# A minibinder against the bacterial zinc uptake regulation protein

The target, zinc uptake regulation protein: MPLLTEKLTSNQQTVLNLLEGTKGPLKAYAILFDIQKKGIKSPLQVYRALDKLIEIGKVHKIESKNSYIACSNNNCNSQTSTSFLICEMCDKVTELKKNNLSVYFSKESEKSNFKYTKHNLEIFGICQKCKKKI

The starting design, a 64-residue minibinder: NPEAKRAFAIGTRRYERGVNAYERTYNFLKANGLLSKQAIEDMEAQIPMMKDYLQDLKDRLRKM

Modelled complex:
């Protein structure tokens, strides 16, 4: 059995609340700027909170943007593969849900005698809202 | 607006010099045993955050 859900510290909860209330991903410096008013005073505190939230699956890092977003799924956990649609115009990030990507990647990996375990996928394009502006 | 872009570029270069000076100071103090364990942890977290912000400034300048 995995470990039971741990209670979040005040700092961890504050960071999570900000990310859940924000449209789109935030960089760590932007997180610090917004939460310093709430007593979180250092980059170290921000990074430690983010590390724990990522570990338990409540937050995801968008590697291409060095930014963080709250998990939008009902069953966020540390073991799931992640897939994101990223709008190149407005930076909107949509997490893909319920898909066959793991099955597809497993099959493709077998063609190269490679054992698939997980993936992190960022897909770039234009969202519907931005497409209408073109 | 070329004047706004020039002012922003000057500010970005000043910030970059500050980041570089901060990191050089960190490296010197750490190498000479002049930082506590806590100071090392704090400065090691500060540096990547400053660099990330600097990169954002450079990206914004490029788009101006």
């Amino acid at each position: 059995m995995p470990l039971l859900t741990e209670k979040l510290t005040s700092n961890q909860q504050t960071v999570l609340n900000l990310l859940e209330g924000t449209k789109g991903p935030l960089k760590a410096y932007a997180i610090l700027f917004d939460i310093q008013k709430k007593g979180i005073k250092s980059p170290l505190q921000v990074y430690r909170a983010l590390d724990k939230l990522i570990e338990i699956g409540k937050v995801h890092k968008i590697e291409s943007k060095n930014s963080y977003i709250a998990c939008s799924n009902n069953n966020c956990n540390s073991q799931t593969s992640t897939s994101f649609l990223i709008c190149e115009m407005c930076d909107k990030v949509t997490e893909l849900k319920k898909n066959n990507l793991s099955v597809y990647f497993s099959k493709e990996s077998e063609k190269s005698n490679f054992k698939y375990t997980k993936h992190n996928l960022e897909i770039f394009g234009i969202c519907q809202k931005c497409k209408k502006k073109i | 607006n070329p004047e706004a872009k020039r002012a922003f570029a000057i500010g970005t270069r000043r910030y970059e010099r500050g980041v570089n000076a901060y990191e050089r100071t960190y490296n010197f103090l750490k190498a000479n045993g002049l930082l506590s364990k806590q100071a090392i942890e704090d400065m090691e977290a500060q540096i990547p955050m400053m660099k990330d912000y600097l990169q954002d400034l450079k990206d914004r300048l490029r788009k101006m």

The site was mostly helical, formed by target A28, Y29, L32, P43, L44, V46, Y47 and R48, together with K27 in a loop and K61, N66 and Y68 on strands. The binder met it with its second helix. Binder E41 made a salt bridge to target R48, binder A45 and Q46 lay against target P43, and binder M49 reached in among the hydrophobic side chains. Farther along, binder D52, Y53 and D56 gathered around target Y29.

Nothing here was measured: the structures and outcomes all came from a structure prediction model.

## The binding face of helix 2

The first variant, Q38T/E41Y, basically left predicted binding where it was, so the starting sequence remained the working design. The tyrosine gave up the salt bridge and only grazed target L44 and R48, while the threonine made no lasting contact. Apparently the design could manage without that ion pair.

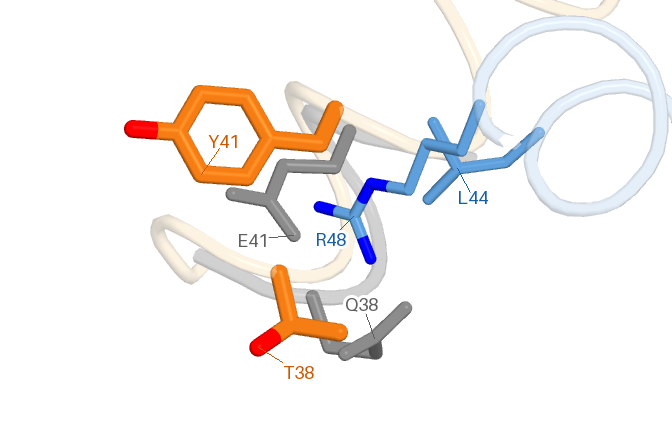
Binder E41Y and Q38T near target L44 and R48, with old side chains gray, new ones orange and target residues blue. Throughout, dashed lines are the polar contacts of just the one model drawn; the text counts only contacts that most of the models share.

Predicted binding after A45K/D56N was far worse than that of the working design, and the binder could no longer be placed reliably. Its A45 had sat against target P43 and L44, and its D56 had hydrogen-bonded to target Y29. A long, charged lysine seems a poor fit for the alanine's nonpolar seat, although the two mutations were not separated.

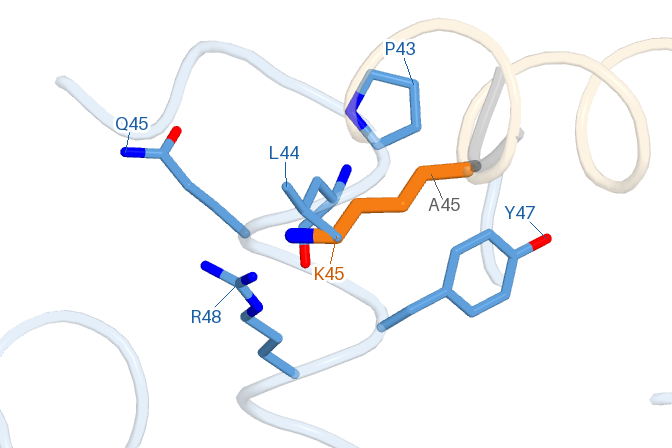
Binder A45K overlaid on the earlier pose, with target P43, L44, Q45, Y47 and R48.

In terms of predicted binding, P48R was a large improvement, and this variant became the working design. The proline had only brushed target Y47. The arginine lay against that ring and hydrogen-bonded to target Y68, despite the nearby positive charge of target K61. Binder M49 also gained a backbone hydrogen bond to target Y47 and binder E41 settled against target L44, while binder D52 lost its packing with target Y29. Removing a proline from the helix may have helped alongside the new side-chain contacts.

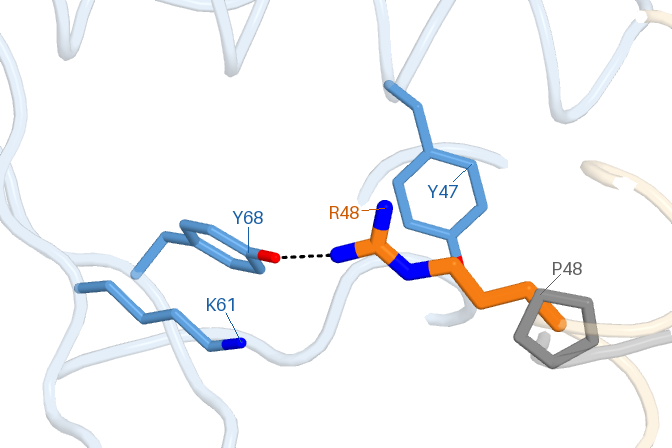
Binder P48R with target Y47, K61 and Y68.

E41F/R48L was a predicted loss for binding. The phenylalanine still rested on target L44 and the leucine on target Y47, but the salt bridge to target R48 and the hydrogen bond to target Y68 were gone. Since an aromatic residue had already been tolerated at binder position 41, I suspect the missing arginine.

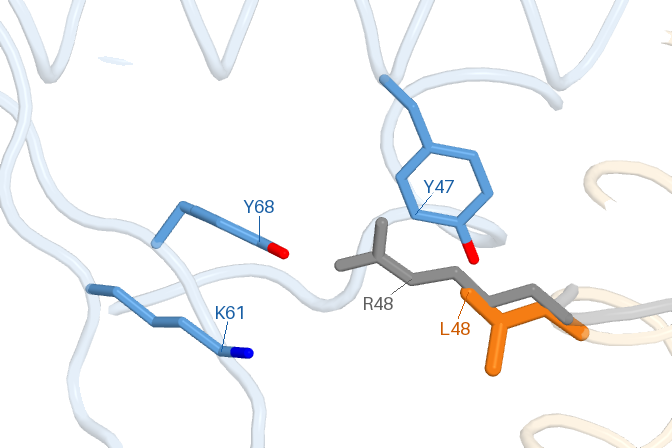
Binder R48L beside target Y47, K61 and Y68.

Q38L/D56K pushed predicted binding sharply downward and left no trustworthy pose. Binder Q38 had been peripheral, whereas binder D56 had both packed against and hydrogen-bonded to target Y29. A lysine there might be repelled by target K27, but that is an inference from the earlier structure.

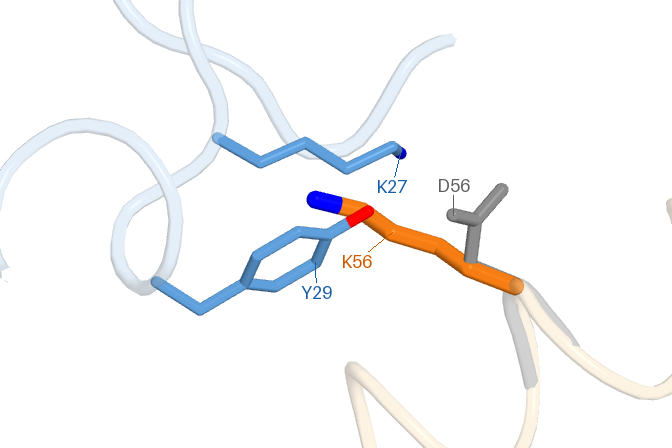
Binder D56K superimposed on the earlier pose, near target K27 and Y29.

Modelled binding after A45Y/Q46Y was worse than that of the working design. Binder Y45 kept the alanine's contacts with target P43, L44 and Y47, and binder Y46 made fuller contact with target P43. However, the backbone hydrogen bond from binder M49 to target Y47 disappeared, as though the two rings had propped the helix away from the surface.

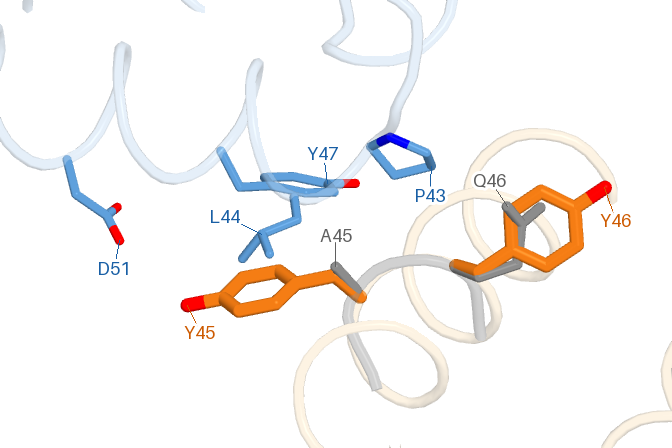
Binder A45Y/Q46Y with target P43, L44, Y47 and D51.

## The flanks at target L44 and Y29

For predicted binding, E41V/Y53F was a step backward. The valine stayed on target L44 without the salt bridge, and the phenylalanine lay on target Y29 as the tyrosine had. These contacts explain little, since the bridge had been lost before at no evident cost. Valine's modest helix propensity is one possible factor.

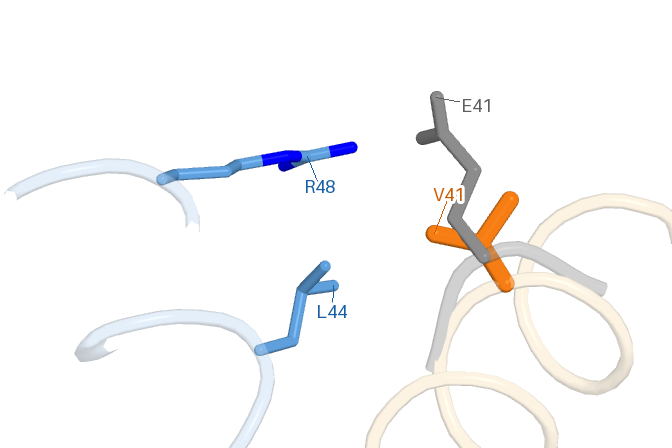
Binder E41V next to target L44 and R48.

D42T/D56T was binding-neutral in the prediction and was not carried forward. Binder position 42 only skimmed target L44 either way. Binder T56 preserved both the packing and the hydrogen bond with target Y29, suggesting that a negative charge was unnecessary there. Binder D52 picked up a salt bridge to target K27 and contact with target Y29, with no net benefit.

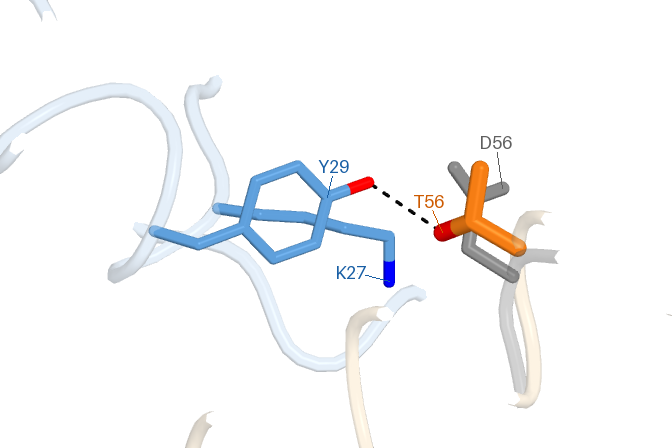
Binder D56T with target K27 and Y29.

D52I/D56I drove computed binding steeply downward, and no reliable arrangement of the complex emerged. Binder D52 had hydrogen-bonded to target Y47 and N66, and binder D56 to target Y29. Isoleucine side chains can make none of those bonds, so the pair probably left a polar patch of the target without partners.

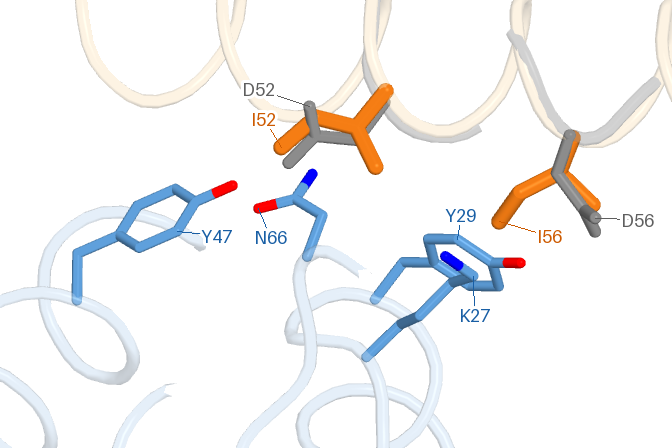
Binder D52I/D56I placed on the earlier pose, with target K27, Y29, Y47 and N66.

After E41M/Q46M, predicted binding was better, and both mutations joined P48R in the working design. Binder M41 kept the contact with target L44 while giving up the salt bridge. Binder M46 packed against target P43, which the glutamine had by then scarcely reached. Flexible, nonpolar and comfortable in a helix, methionine plausibly suited this proline and leucine surface.

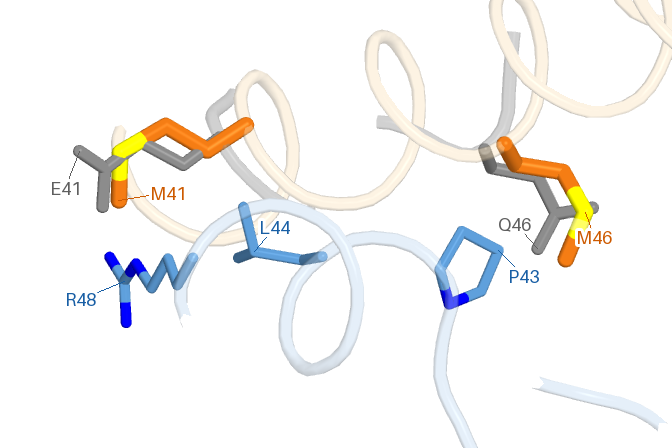
Binder E41M/Q46M with target P43, L44 and R48.

F8L/M41E was neither a gain nor a loss in predicted binding, so the working design stood. Binder position 8, on helix 1, had no persistent target contact with either residue. The restored glutamate recovered its salt bridge to target R48 and still touched target L44. This points to Q46M as the likelier source of the preceding gain, provided F8L had no effect of its own.

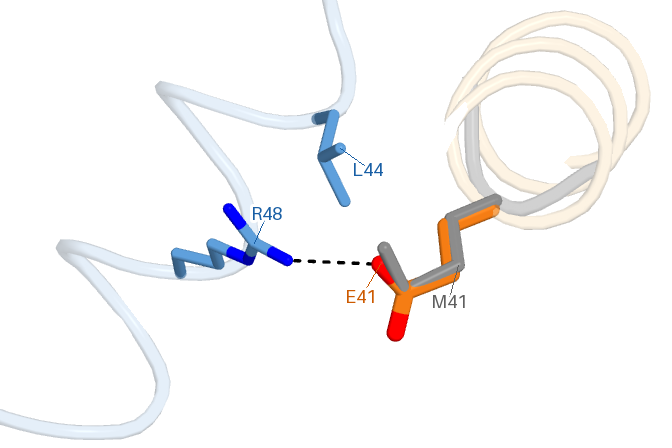
Binder M41E beside target L44 and R48.

## The hydrophobic pocket and its rim

M49Y/D56A was a large predicted loss for binding. Binder M49 had contacted target A28, Y29, L32, P43, V46 and Y47; the tyrosine retained only Y29, L32 and P43 and lost the backbone hydrogen bond. Binder A45 also came away from target Y47, and binder A56 touched target Y29 without hydrogen-bonding. My reading is that a rigid ring could not follow methionine into the pocket, though the alanine may have contributed.

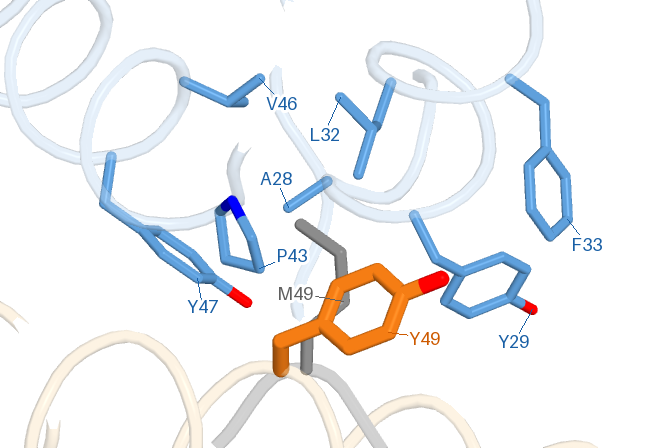
Binder M49Y among target A28, Y29, L32, F33, P43, V46 and Y47.

Y53F/D56E basically did not move predicted binding and was not kept. Both new side chains lay against target Y29, but the glutamate did not reproduce the aspartate's hydrogen bond. That bond therefore looked dispensable, which strengthened the case against M49Y in the previous variant.

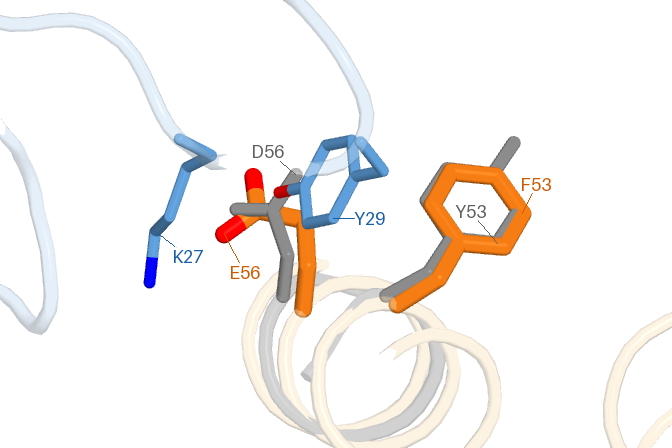
Binder Y53F/D56E near target K27 and Y29.

Computed binding after A45V/R48M was far worse than that of the working design. The valine kept the alanine's partners, and the methionine stayed on target Y47 but lost the hydrogen bond to target Y68. Binder M49 lost its backbone bond to target Y47, and a new contact between binder Y53 and target F33 did not compensate. Extra bulk at binder position 45 and removal of the arginine had each accompanied an earlier loss, so either could have been responsible.

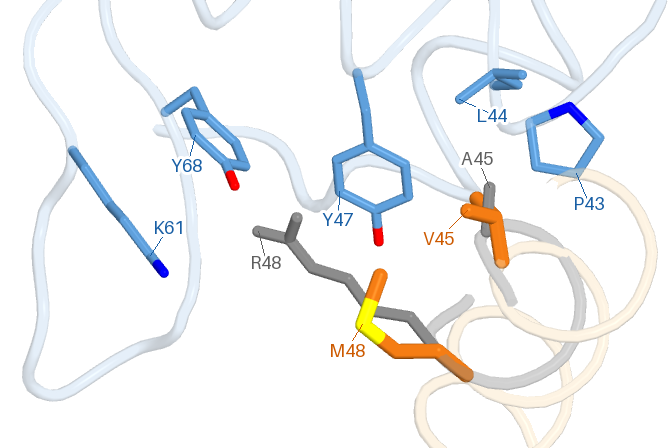
Binder A45V/R48M with target P43, L44, Y47, K61 and Y68.

In terms of modelled binding, M46I/M49F was a long step backward. The isoleucine lost hold of target P43. The phenylalanine kept the backbone hydrogen bond but no longer packed against target A28, V46 or Y47, and binder A45 again parted from target Y47. The resemblance to M49Y suggests a problem with ring shape, here confounded with the change at binder position 46.

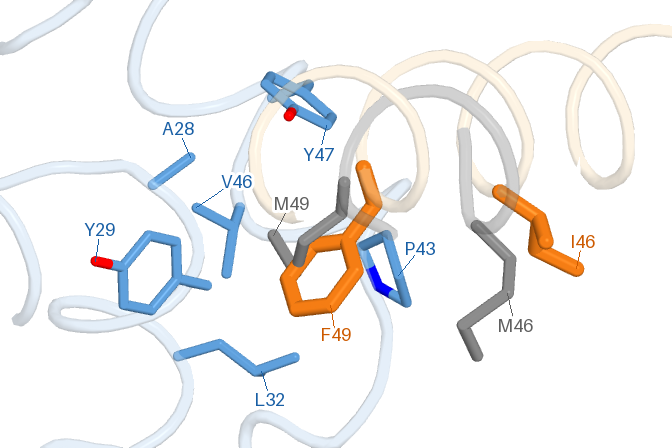
Binder M46I/M49F among target A28, Y29, L32, P43, V46 and Y47.

D56G alone was predicted to be binding-neutral, and the working design kept its aspartate. Glycine lost the hydrogen bond and nearly all contact with target Y29. Since the entire side chain could go, the earlier losses involving binder position 56 more likely came from the partner mutations, or from what was introduced here, than from removing aspartate.

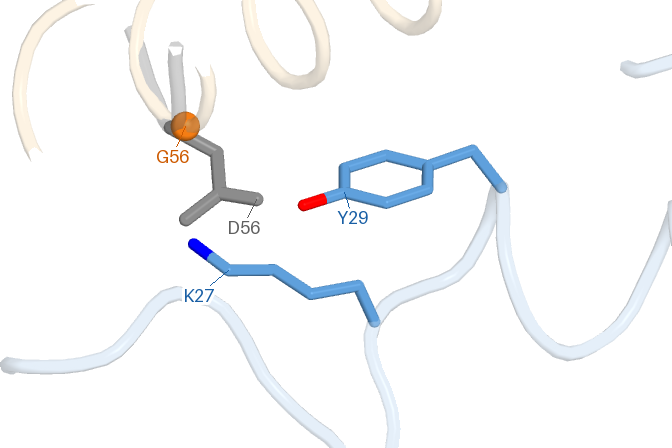
Binder D56G beside target K27 and Y29.

M49Q/D52L sent predicted binding far downward, with no dependable placement of the binder. Glutamine put a polar amide where methionine had filled the hydrophobic pocket, while leucine removed the carboxylate that had bonded to target Y47 and N66. Both look like chemical mismatches, and their shares cannot be told apart.

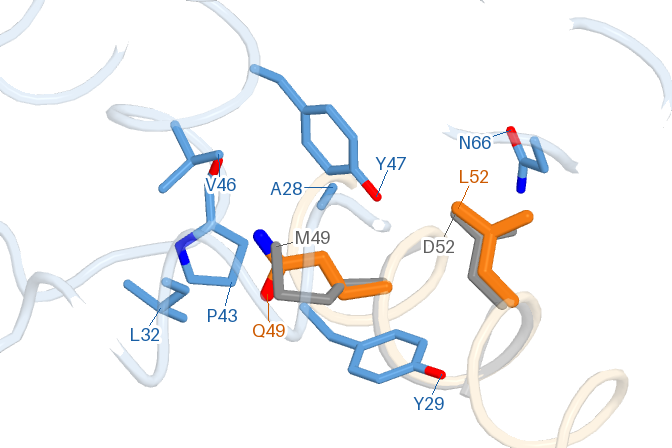
Binder M49Q/D52L overlaid on the earlier pose, with target A28, Y29, L32, P43, V46, Y47 and N66.

Expected binding after M49R/D56K was far worse than that of the working design, and the pose was again uncertain. To replace the methionine, arginine would have had to bury a charge near target A28, L32 and P43, which is usually costly. The lysine may have added repulsion from target K27.

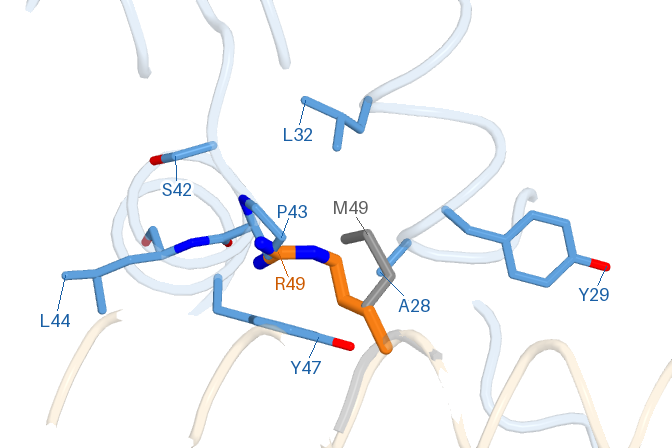
Binder M49R set onto the earlier pose, with target A28, Y29, L32, S42, P43, L44 and Y47.

Y53F by itself was neither a gain nor a loss for predicted binding and was not adopted. The ring lay against target Y29 with or without its hydroxyl. In hindsight, E41V became the likelier cause of the E41V/Y53F loss, although that pair was tested in an earlier working design.

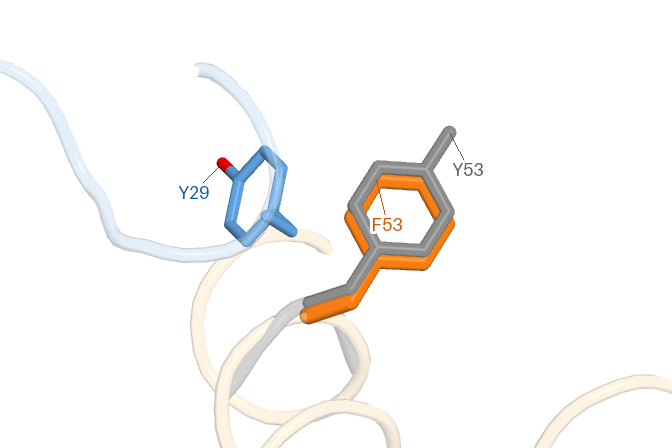
Binder Y53F against target Y29.

## The interface as a whole

The best design overall carried E41M/Q46M/P48R. Its predicted binding was far better than that of the start, and its interface was modelled with confidence.

Its sequence: NPEAKRAFAIGTRRYERGVNAYERTYNFLKANGLLSKQAIMDMEAMIRMMKDYLQDLKDRLRKM

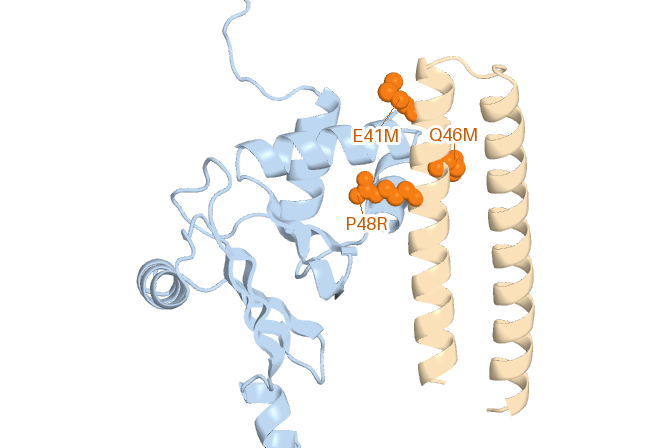
The whole final complex, with the target pale blue, the binder pale orange and the side chains changed by E41M/Q46M/P48R as orange spheres.

The predictions favor a helix centred on methionine at binder position 49, reaching into the pocket of target A28, Y29, L32, P43, V46 and Y47. Every variant with an aromatic, polar or charged replacement fared far worse, though each carried a second mutation. Next to it they favor arginine at binder position 48, lying on target Y47 and hydrogen-bonding to target Y68. Its substitution for proline was the only gain traced to a single mutation.

On the evidence of paired mutations, the binder should also stay small at 45, offer a flexible nonpolar side chain at 46 for target P43, and keep aspartate at 52 for target Y47 and N66. The edges were more forgiving: binder position 41 accepted methionine or glutamate, 53 tyrosine or phenylalanine, and 56 threonine, glutamate or even glycine. The predictions argue against proline at binder position 48 and, less directly, against purely hydrophobic side chains at 48 or 52, bulk at 45, rings or polar groups at 49, valine at 41 and lysine at 56.